The binder covered a largely helical surface of a DNA-binding MarR family transcriptional regulator from Weissella soli. Aromatic and aliphatic side chains made up much of that surface, interspersed with acidic and other polar groups.

Target sequence: MVTLFEEWLRFSREQRRIEKELDTCLRAEVCDGGLTYQEFLILSYLATCPDKIANQQAMESYVGLTQSALSRAINKMRAKSCGVIEKIDNPEDKRSHFIRLTAKGSVIQAKALTVVNRVLDENFKTHLEEK

Starting minibinder, 94 residues: SIFRWGAQMAGISRSAARSMQASAFDSEAAISLYAGYLRFRRKFYRLARRLAEALGRPEELEAFERSYDEVREEFARRLGITPEELERRARRRR

Structure prediction before any mutation:
Amino acid sequence: MVTLFEEWLRFSREQRRIEKELDTCLRAEVCDGGLTYQEFLILSYLATCPDKIANQQAMESYVGLTQSALSRAINKMRAKSCGVIEKIDNPEDKRSHFIRLTAKGSVIQAKALTVVNRVLDENFKTHLEEK
Amino acid sequence: SIFRWGAQMAGISRSAARSMQASAFDSEAAISLYAGYLRFRRKFYRLARRLAEALGRPEELEAFERSYDEVREEFARRLGITPEELERRARRRR
Repeated sequence: MVTLFEEWLRFSREQRRIEKELDTCLRAEVCDGGLTYQEFLILSYLATCPDKIANQQAMESYVGLTQSALSRAINKMRAKSCGVIEKIDNPEDKRSHFIRLTAKGSVIQAKALTVVNRVLDENFKTHLEEK
Repeated sequence: SIFRWGAQMAGISRSAARSMQASAFDSEAAISLYAGYLRFRRKFYRLARRLAEALGRPEELEAFERSYDEVREEFARRLGITPEELERRARRRR
């Protein structure tokens, strides 16, 4: 019987390997300076939100970034040439940071999603068939 | 963590379902995408359950199950079929 710790280690290595492959493919195949897996996660989170708007702080747990790391990632994405996301000011609460997926961001997210789905499908199909 | 990764995979799957709702929507492709999400769950669900139990964190497993329900509901809605019919069609794809 495989111990829980051994199963967790196997999972952890597999997750890191797949995420690295995702990052590599996104950088190579999504145009205009490429996209990291973390940036894709941000776009995908927003794509599922009502009106494609979310509080930046709400994304931290999903993306797996600290507040400062997420802030830097958001600022980098906002500075990129195509403006895939935009910041929305809330005059009622200046501490709140709302981010919206733009129309151009939606197009790029859709292209990236094709790459991501291909990579995930290949990885999960192979492992399931070997059982 | 497996729970965060599970949430990410569910989010990605729901986003894919929404993207495929365009006028060129292909029900065969949608069933295939959903089947891919089920393969992910089958591979890692037992570990998620064991970890939630061992760590005393039932709320993490509840979130994992809720994510699955949300993905199933999204695909079923996009396809215009019941969740039960979606499951049946996705399982035939092996």

The binder's first helix lay across target Phe11, Phe40, Tyr62 and Leu113. Its second helix reached target Leu4, Glu7, Trp8 and Phe11, along with Asp121, Phe124 and Leu128. Each trial made substitutions in the incumbent, the best design up to that point, and was judged against it. All structures and outcomes here were computed, with the predicted interface as the basis of comparison, and none was measured.

## Trial 1: A7E, I12V, K43R

In the binder's first helix, Ala7 grazed target Tyr62 and Ile12 rested against target Phe40 and Val116. In the second, Lys43 lay against target Phe124 and His127.

The variant was predicted to lose much of its affinity, and the starting design remained the incumbent. No reliable binding arrangement emerged, so new contacts could not be read. Valine, one carbon smaller than isoleucine, may have underfilled a hydrophobic patch, although either companion substitution could have been responsible.

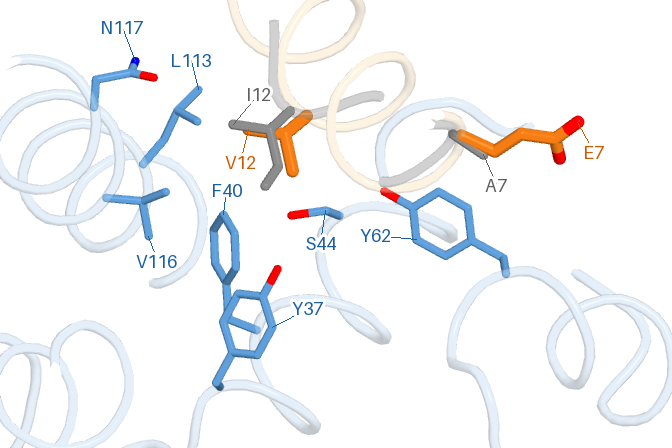
Binder I12V and A7E, with old side chains in gray, new ones in orange and target residues, including Phe40, Tyr62 and Val116, in blue. In every panel, a dashed line is a polar contact in that particular model; only those that persist from model to model count as bonds in the text.

## Trial 2: A16W, R18A

Both positions sat in the first helix. Binder Ala16 touched target Leu113, while binder Arg18 hydrogen-bonded to the backbone of target Thr48.

Prediction marked this pair as probably a far worse binder, and it was dropped. The variant could not be placed with confidence. Tryptophan may have been too bulky for a site occupied by a methyl group, and alanine could not supply arginine's hydrogen bond.

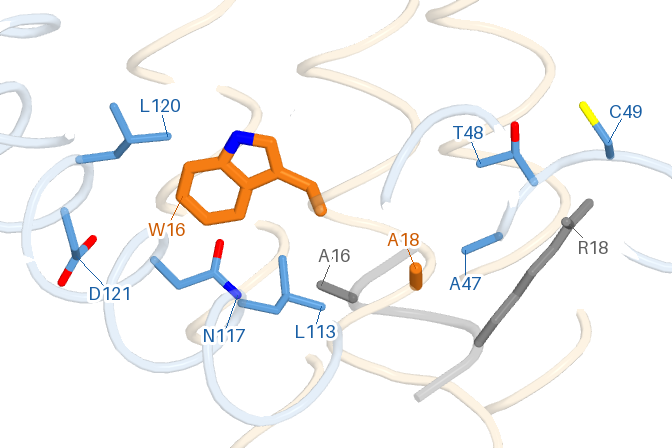
A16W and R18A laid onto the incumbent's pose, near target Thr48, Leu113 and Asn117.

## Trial 3: A7L, R42Q

Binder Ala7 brushed target Tyr62, and binder Arg42, in the second helix, just reached target Leu128.

With A7L and R42Q, the modelled binder appeared to hold the target about as tightly, so the incumbent stayed. Leucine still only brushed target Tyr62, and glutamine found no lasting partner. Both positions probably contributed too little for these changes to matter.

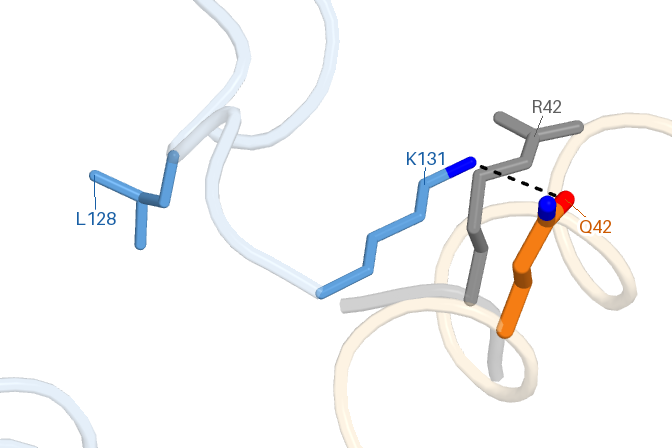
R42Q beside target Leu128 and Lys131.

## Trial 4: K43F, F44R

These second-helix neighbors shared target Phe124. Binder Lys43 also contacted target His127, and binder Phe44 met target Phe11.

Swapping in K43F and F44R was expected to leave a much weaker binder, and neither was kept. The complex had no dependable geometry. Burying a charge is costly, so arginine between two target phenylalanines was a plausible cause, though it was not tested alone.

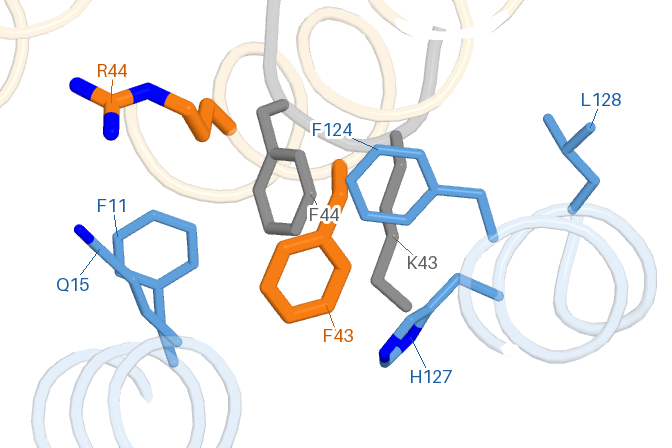
K43F and F44R with target Phe11, Phe124 and His127.

## Trial 5: G11F, F40I, F44H

Binder Gly11, in the first helix, skimmed target Thr48 and Tyr62. Binder Phe40 and Phe44 both leaned on target Phe124, the latter also on target Phe11.

Together these substitutions strongly disfavored predicted binding and were discarded. With no trustworthy pose, the cause remained open. A ring in place of glycine may have crowded the target, or losing two phenylalanines may have loosened the aromatic cluster.

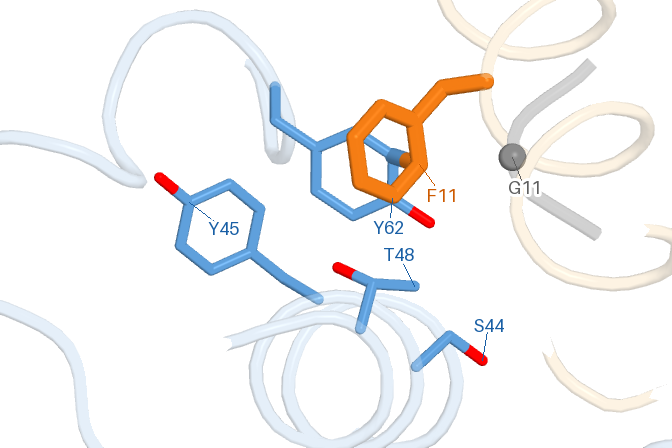
G11F near target Ser44, Tyr45, Thr48 and Tyr62.

## Trial 6: F40L, R50F

In the second helix, binder Phe40 contacted target Phe124, while binder Arg50 lay along target Leu4 and formed a salt bridge with target Glu7.

Computed engagement of the target waned sharply, and the incumbent stood. The variant's placement was unresolved. Arginine offers both a nonpolar stem and a charged tip, and phenylalanine could replace only the nonpolar part. The missing charge may have mattered, as may the ring removed by F40L.

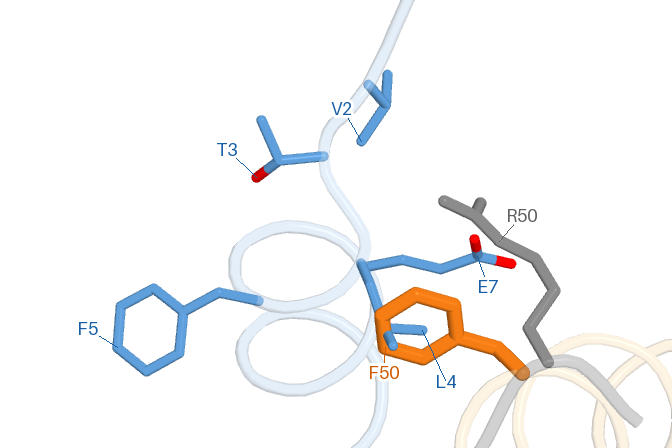
R50F laid onto the incumbent's pose, beside target Val2, Leu4 and Glu7.

## Trial 7: S19N, F44L, L47P

Binder Ser19, in the first helix, made slight contact with target Leu113. In the second, Phe44 met target Phe11 and Phe124, and Leu47 nestled against target Glu7, Trp8 and Phe11.

A large loss of affinity was predicted, and the variant was set aside. No convincing complex formed. Proline lacks the backbone hydrogen that helical bonding requires, so L47P could have distorted the second helix, whatever the other two did.

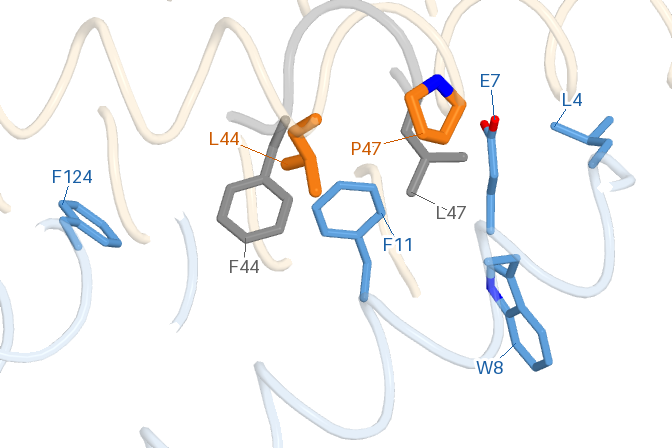
L47P and F44L among target Glu7, Trp8, Phe11 and Phe124.

## Trial 8: S15A, R18S, R39Y

From the binder's first helix, Ser15 hydrogen-bonded to target Gln109 and Arg18 to the backbone of target Thr48. From the second, Arg39 paired with target Asp121 and touched target Phe124 and Leu128.

The computed verdict was a probably far poorer binder, which was not retained. Its position on the target was uncertain. Giving up three polar interactions at once may have been too costly, although that did not make any one of them essential.

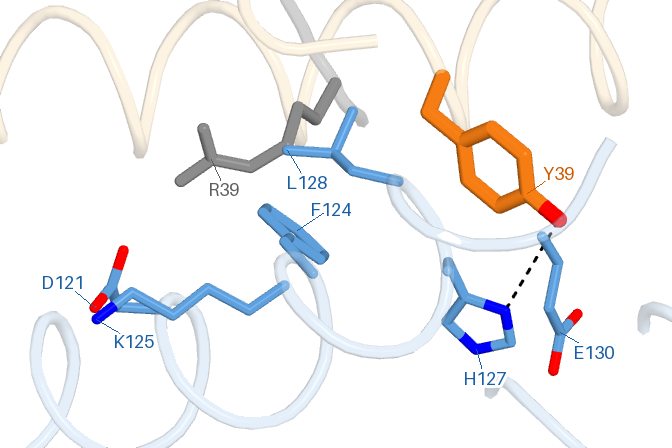
R39Y near target Asp121, Phe124 and Leu128.

## Trial 9: Q8I, S19V, A54I

Binder Gln8, in the first helix, hydrogen-bonded with target Tyr37 and Tyr62 and fitted against target Leu41 and Tyr62. Binder Ser19 and second-helix Ala54 only grazed target Leu113 and Leu4, respectively.

With these three, the binder appeared in prediction to bind far less tightly, leaving the incumbent in place. No pose was credible. Q8I was the likeliest cause, since an isoleucine side chain can neither donate nor accept hydrogen bonds.

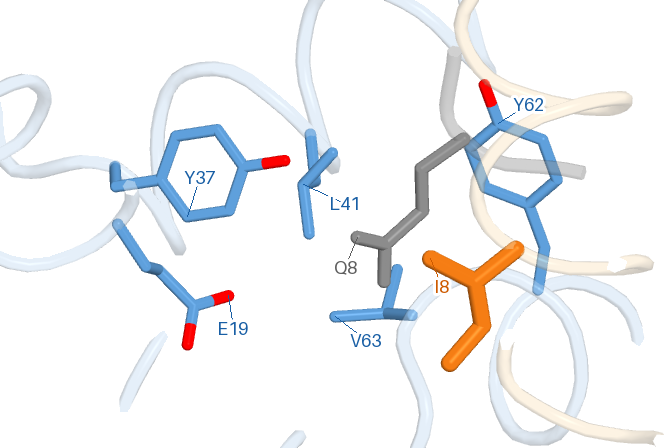
Q8I among target Tyr37, Leu41 and Tyr62.

## Trial 10: W5F, G11A

Binder Trp5, in the first helix, covered target Phe11, Gln15 and Ile18 and hydrogen-bonded to target Glu19. Binder Gly11 lightly touched target Thr48 and Tyr62.

Introducing the pair left a much weaker predicted binder, and it was rejected. The new contacts could not be established. Phenylalanine lacks tryptophan's hydrogen-bond donor, and alanine adds a methyl where room may have been scarce, but this trial could not separate the two.

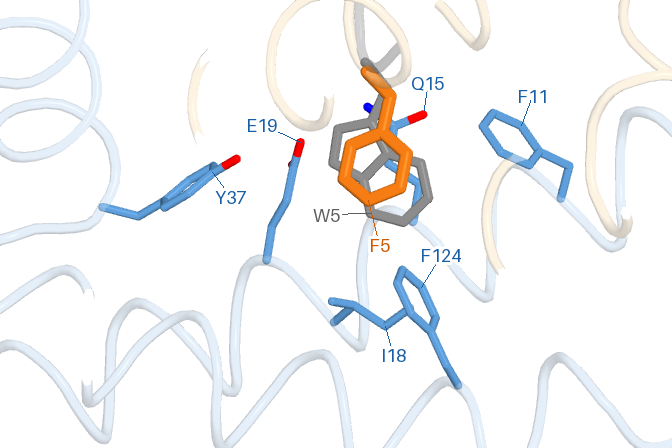
W5F with target Phe11, Gln15, Ile18 and Glu19.

## Trial 11: W5F, K43Y, L47Y

Binder Trp5 and Leu47 both bordered target Phe11, with Leu47 also against target Glu7 and Trp8. Binder Lys43 rested on target Phe124 and His127.

This combination weighed heavily against modelled binding and went no further. No bound orientation was reliable. Two new tyrosines may have overcrowded the second helix's binding face. W5F had again come with other changes, so its own effect was unknown.

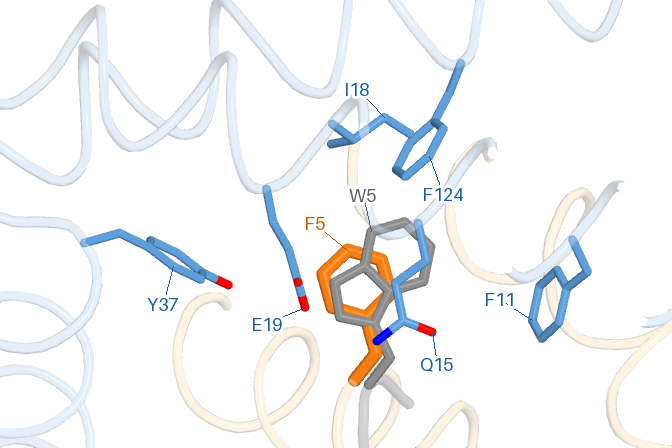
W5F surrounded by target Phe11, Gln15, Glu19 and Phe124.

## Trial 12: W5S, Q8I

Binder Trp5 and Gln8 sat about one helical turn apart, the former contacting target Phe11, Gln15, Ile18 and Glu19, the latter target Tyr37, Leu41 and Tyr62.

Predicted engagement fell steeply, and the starting design was still the incumbent. The variant found no well-defined position. Serine probably left the target's hydrophobic surface uncovered, while isoleucine removed glutamine's hydrogen-bonding amide.

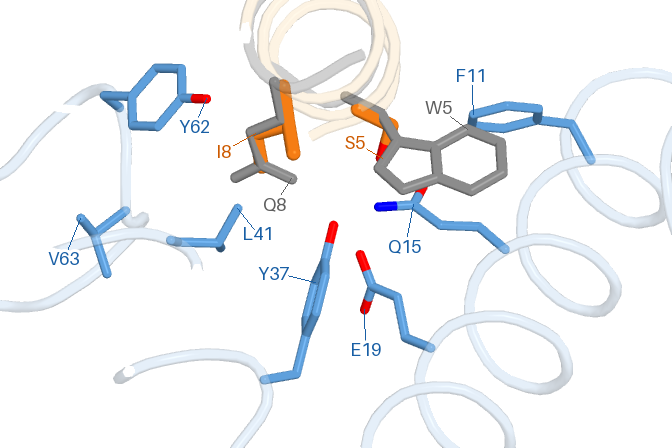
W5S and Q8I laid onto the incumbent's pose, with target Phe11, Glu19, Tyr37 and Tyr62.

## Trial 13: W5F, S15L, Y37R

Binder Trp5 lay on target Phe11, Gln15 and Ile18 and bonded to target Glu19, while binder Ser15 hydrogen-bonded to target Gln109. The binder's own Tyr37, in the second helix, had no consistent target contact.

The variant was predicted to gain affinity and became the incumbent, carrying all three substitutions forward. Binder Phe5 contacted target Phe11, Gln15 and Glu19, and binder Leu15 settled against target Ser44, Thr48 and Leu113. Binder Arg37 formed a hydrogen bond with target Asn117, a salt bridge with Asp121 and a packing contact with Phe124.

Elsewhere, binder Ala16 and Leu33 lost their packing against target Leu113 and Asn117, and binder Arg18 lost its hydrogen bond. The new nonpolar coverage and charge pairing probably outweighed those losses, though no substitution could be credited alone. Tryptophan's hydrogen bond was evidently dispensable in this setting.

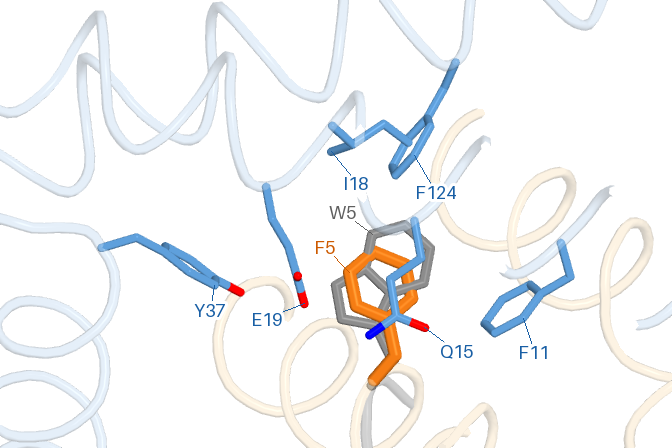
W5F beside target Phe11, Gln15, Ile18 and Glu19.

## Trial 14: I2V, R4K, R18Y

In the first helix, binder Ile2 touched target Phe11. Binder Arg4 hydrogen-bonded to the backbone of target Ser61 and lay against target Tyr62 and Gly64. Binder Arg18 now only skimmed target Ala47 and Thr48.

Prediction labelled this probably a far worse binder, and it was not adopted. Binder Val2 kept the contact with target Phe11, but Lys4 scarcely reached target Ser61 and Gly64, and Tyr18 had no stable partner. Binder Gln8 lost its packing against target Tyr62, while binder Lys43 gained contact with target His127. The weakened grip around target Tyr62 suggested that arginine's reach and flat, hydrogen-bonding tip mattered at position 4, beyond the charge that lysine preserved.

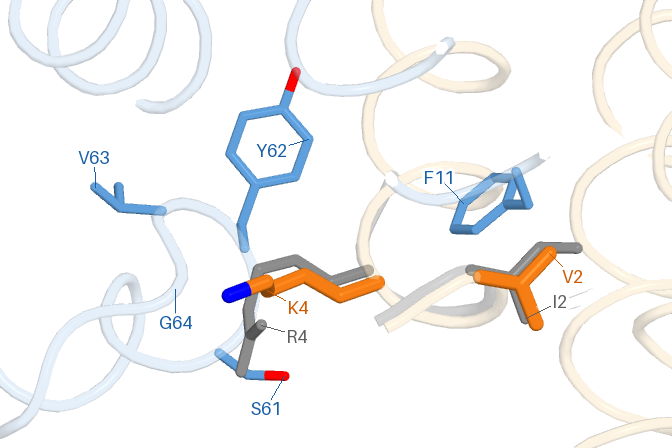
R4K and I2V with target Phe11, Ser61, Tyr62 and Gly64.

## Trial 15: I2L, R37A, R46V

Binder Ile2 met target Phe11, and binder Arg37 engaged target Asn117, Asp121 and Phe124. Binder Arg46, in the second helix, formed a salt bridge with target Glu7.

With these substitutions, modelled binding appeared much looser, and the incumbent held. The complex was too uncertain to interpret. Removing two arginines that had paired with acidic target residues was a likely explanation.

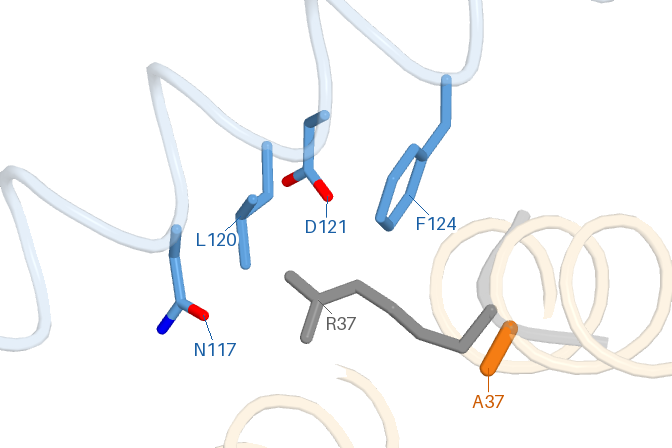
R37A laid onto the incumbent's pose, near target Asn117, Leu120, Asp121 and Phe124.

## Trial 16: F5N, K43L

Binder Phe5 rested against target Phe11, Gln15 and Glu19. In this incumbent, binder Lys43 made a salt bridge with target Glu14.

The exchange was expected to leave a far weaker binder and was not carried forward. No secure placement emerged. Small, polar asparagine probably could not replace the ring's packing, and leucine had no charge to offer the glutamate.

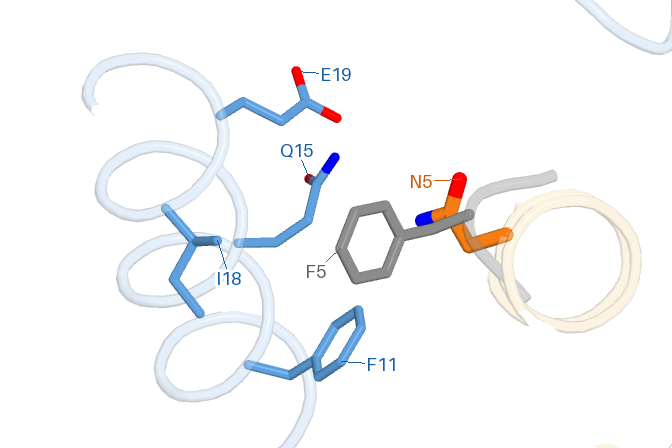
F5N near target Phe11, Gln15, Ile18 and Glu19.

## Trial 17: I2V, F44Y

Binder Ile2 and Phe44 both contacted target Phe11, one from each helix.

The pair favored binding in the prediction, and this variant became the incumbent. Binder Val2 and Tyr44 still rested on target Phe11, so the contacts did not explain the gain. I2V had also been part of the unsuccessful trial 14, a reminder that a group's outcome need not describe each member.

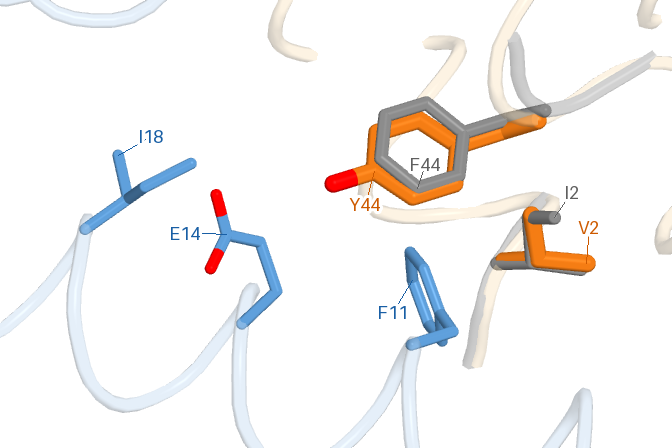
F44Y and I2V with target Phe11, Glu14 and Ile18.

## Trial 18: I12T, R39L

Binder Ile12 sat against target Phe40, Val116 and Leu120. Binder Arg39 by now only brushed target Leu128 and Glu129.

Predicted engagement waned, and the incumbent was retained. Binder Thr12 made only glancing contacts, including with isoleucine's three former partners. Binder Leu39 gained packing against target Phe124, binder Phe40 against target Phe11, and binder Tyr44 against target Glu14, while binder Lys43 lost its packing with target Leu128. A smaller, polar residue in the hydrophobic patch probably cost more than those additions returned.

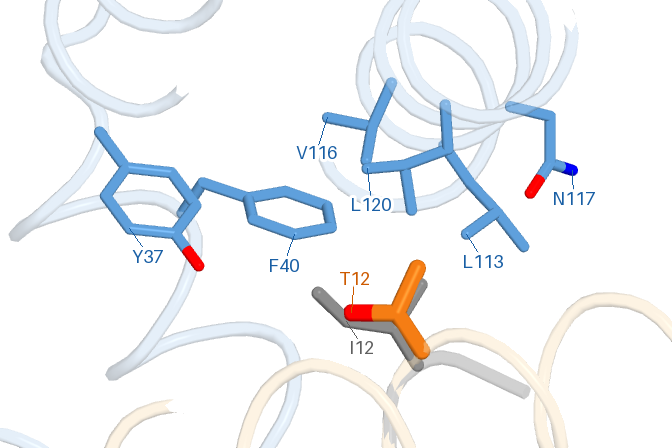
I12T among target Phe40, Leu113, Val116 and Leu120.

## The resulting design

The best design came from trial 17. It carried I2V, W5F, S15L, Y37R and F44Y, had a confidently modelled interface, and was predicted to bind far better than the start.

Final sequence: SVFRFGAQMAGISRLAARSMQASAFDSEAAISLYAGRLRFRRKYYRLARRLAEALGRPEELEAFERSYDEVREEFARRLGITPEELERRARRRR

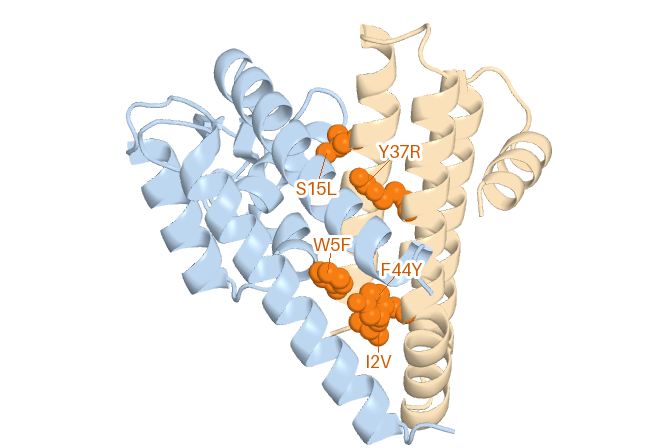
The whole final complex, with the target in pale blue, the binder in pale orange and side chains that differ from the start as orange spheres.

On the first helix, the predictions favored a design with nonpolar side chains along the target's hydrophobic surface. Binder Val2 and an aromatic ring at position 5 covered target Phe11, binder Met9 and Ile12 occupied the patch around target Val116 and Leu120, and binder Leu15 reached target Thr48 and Leu113. Binder Arg4 and Gln8 supplied hydrogen bonds around target Tyr37, Ser61 and Tyr62.

On the second helix, they favored aromatic rings at binder positions 40 and 44 against target Phe124 and Phe11, and leucines at 47 and 51 near target Trp8 and Leu4. Positive side chains answered the target's acids: binder Arg37 met target Asp121, binder Lys43 met target Glu14, and binder Arg46 and Arg50 met target Glu7. Outside the helices, binder Arg94 paired with target Glu129.

Because substitutions always came in groups, the warnings remained inferences. The predictions argued against small or polar residues at binder positions 5 and 12, losing the hydrogen bonds at 4 and 8, and removing charges paired with target Glu7, Glu14 or Asp121 without replacement. They also discouraged added bulk at binder positions 11 and 16, charge within the aromatic cluster, and proline in a binding helix.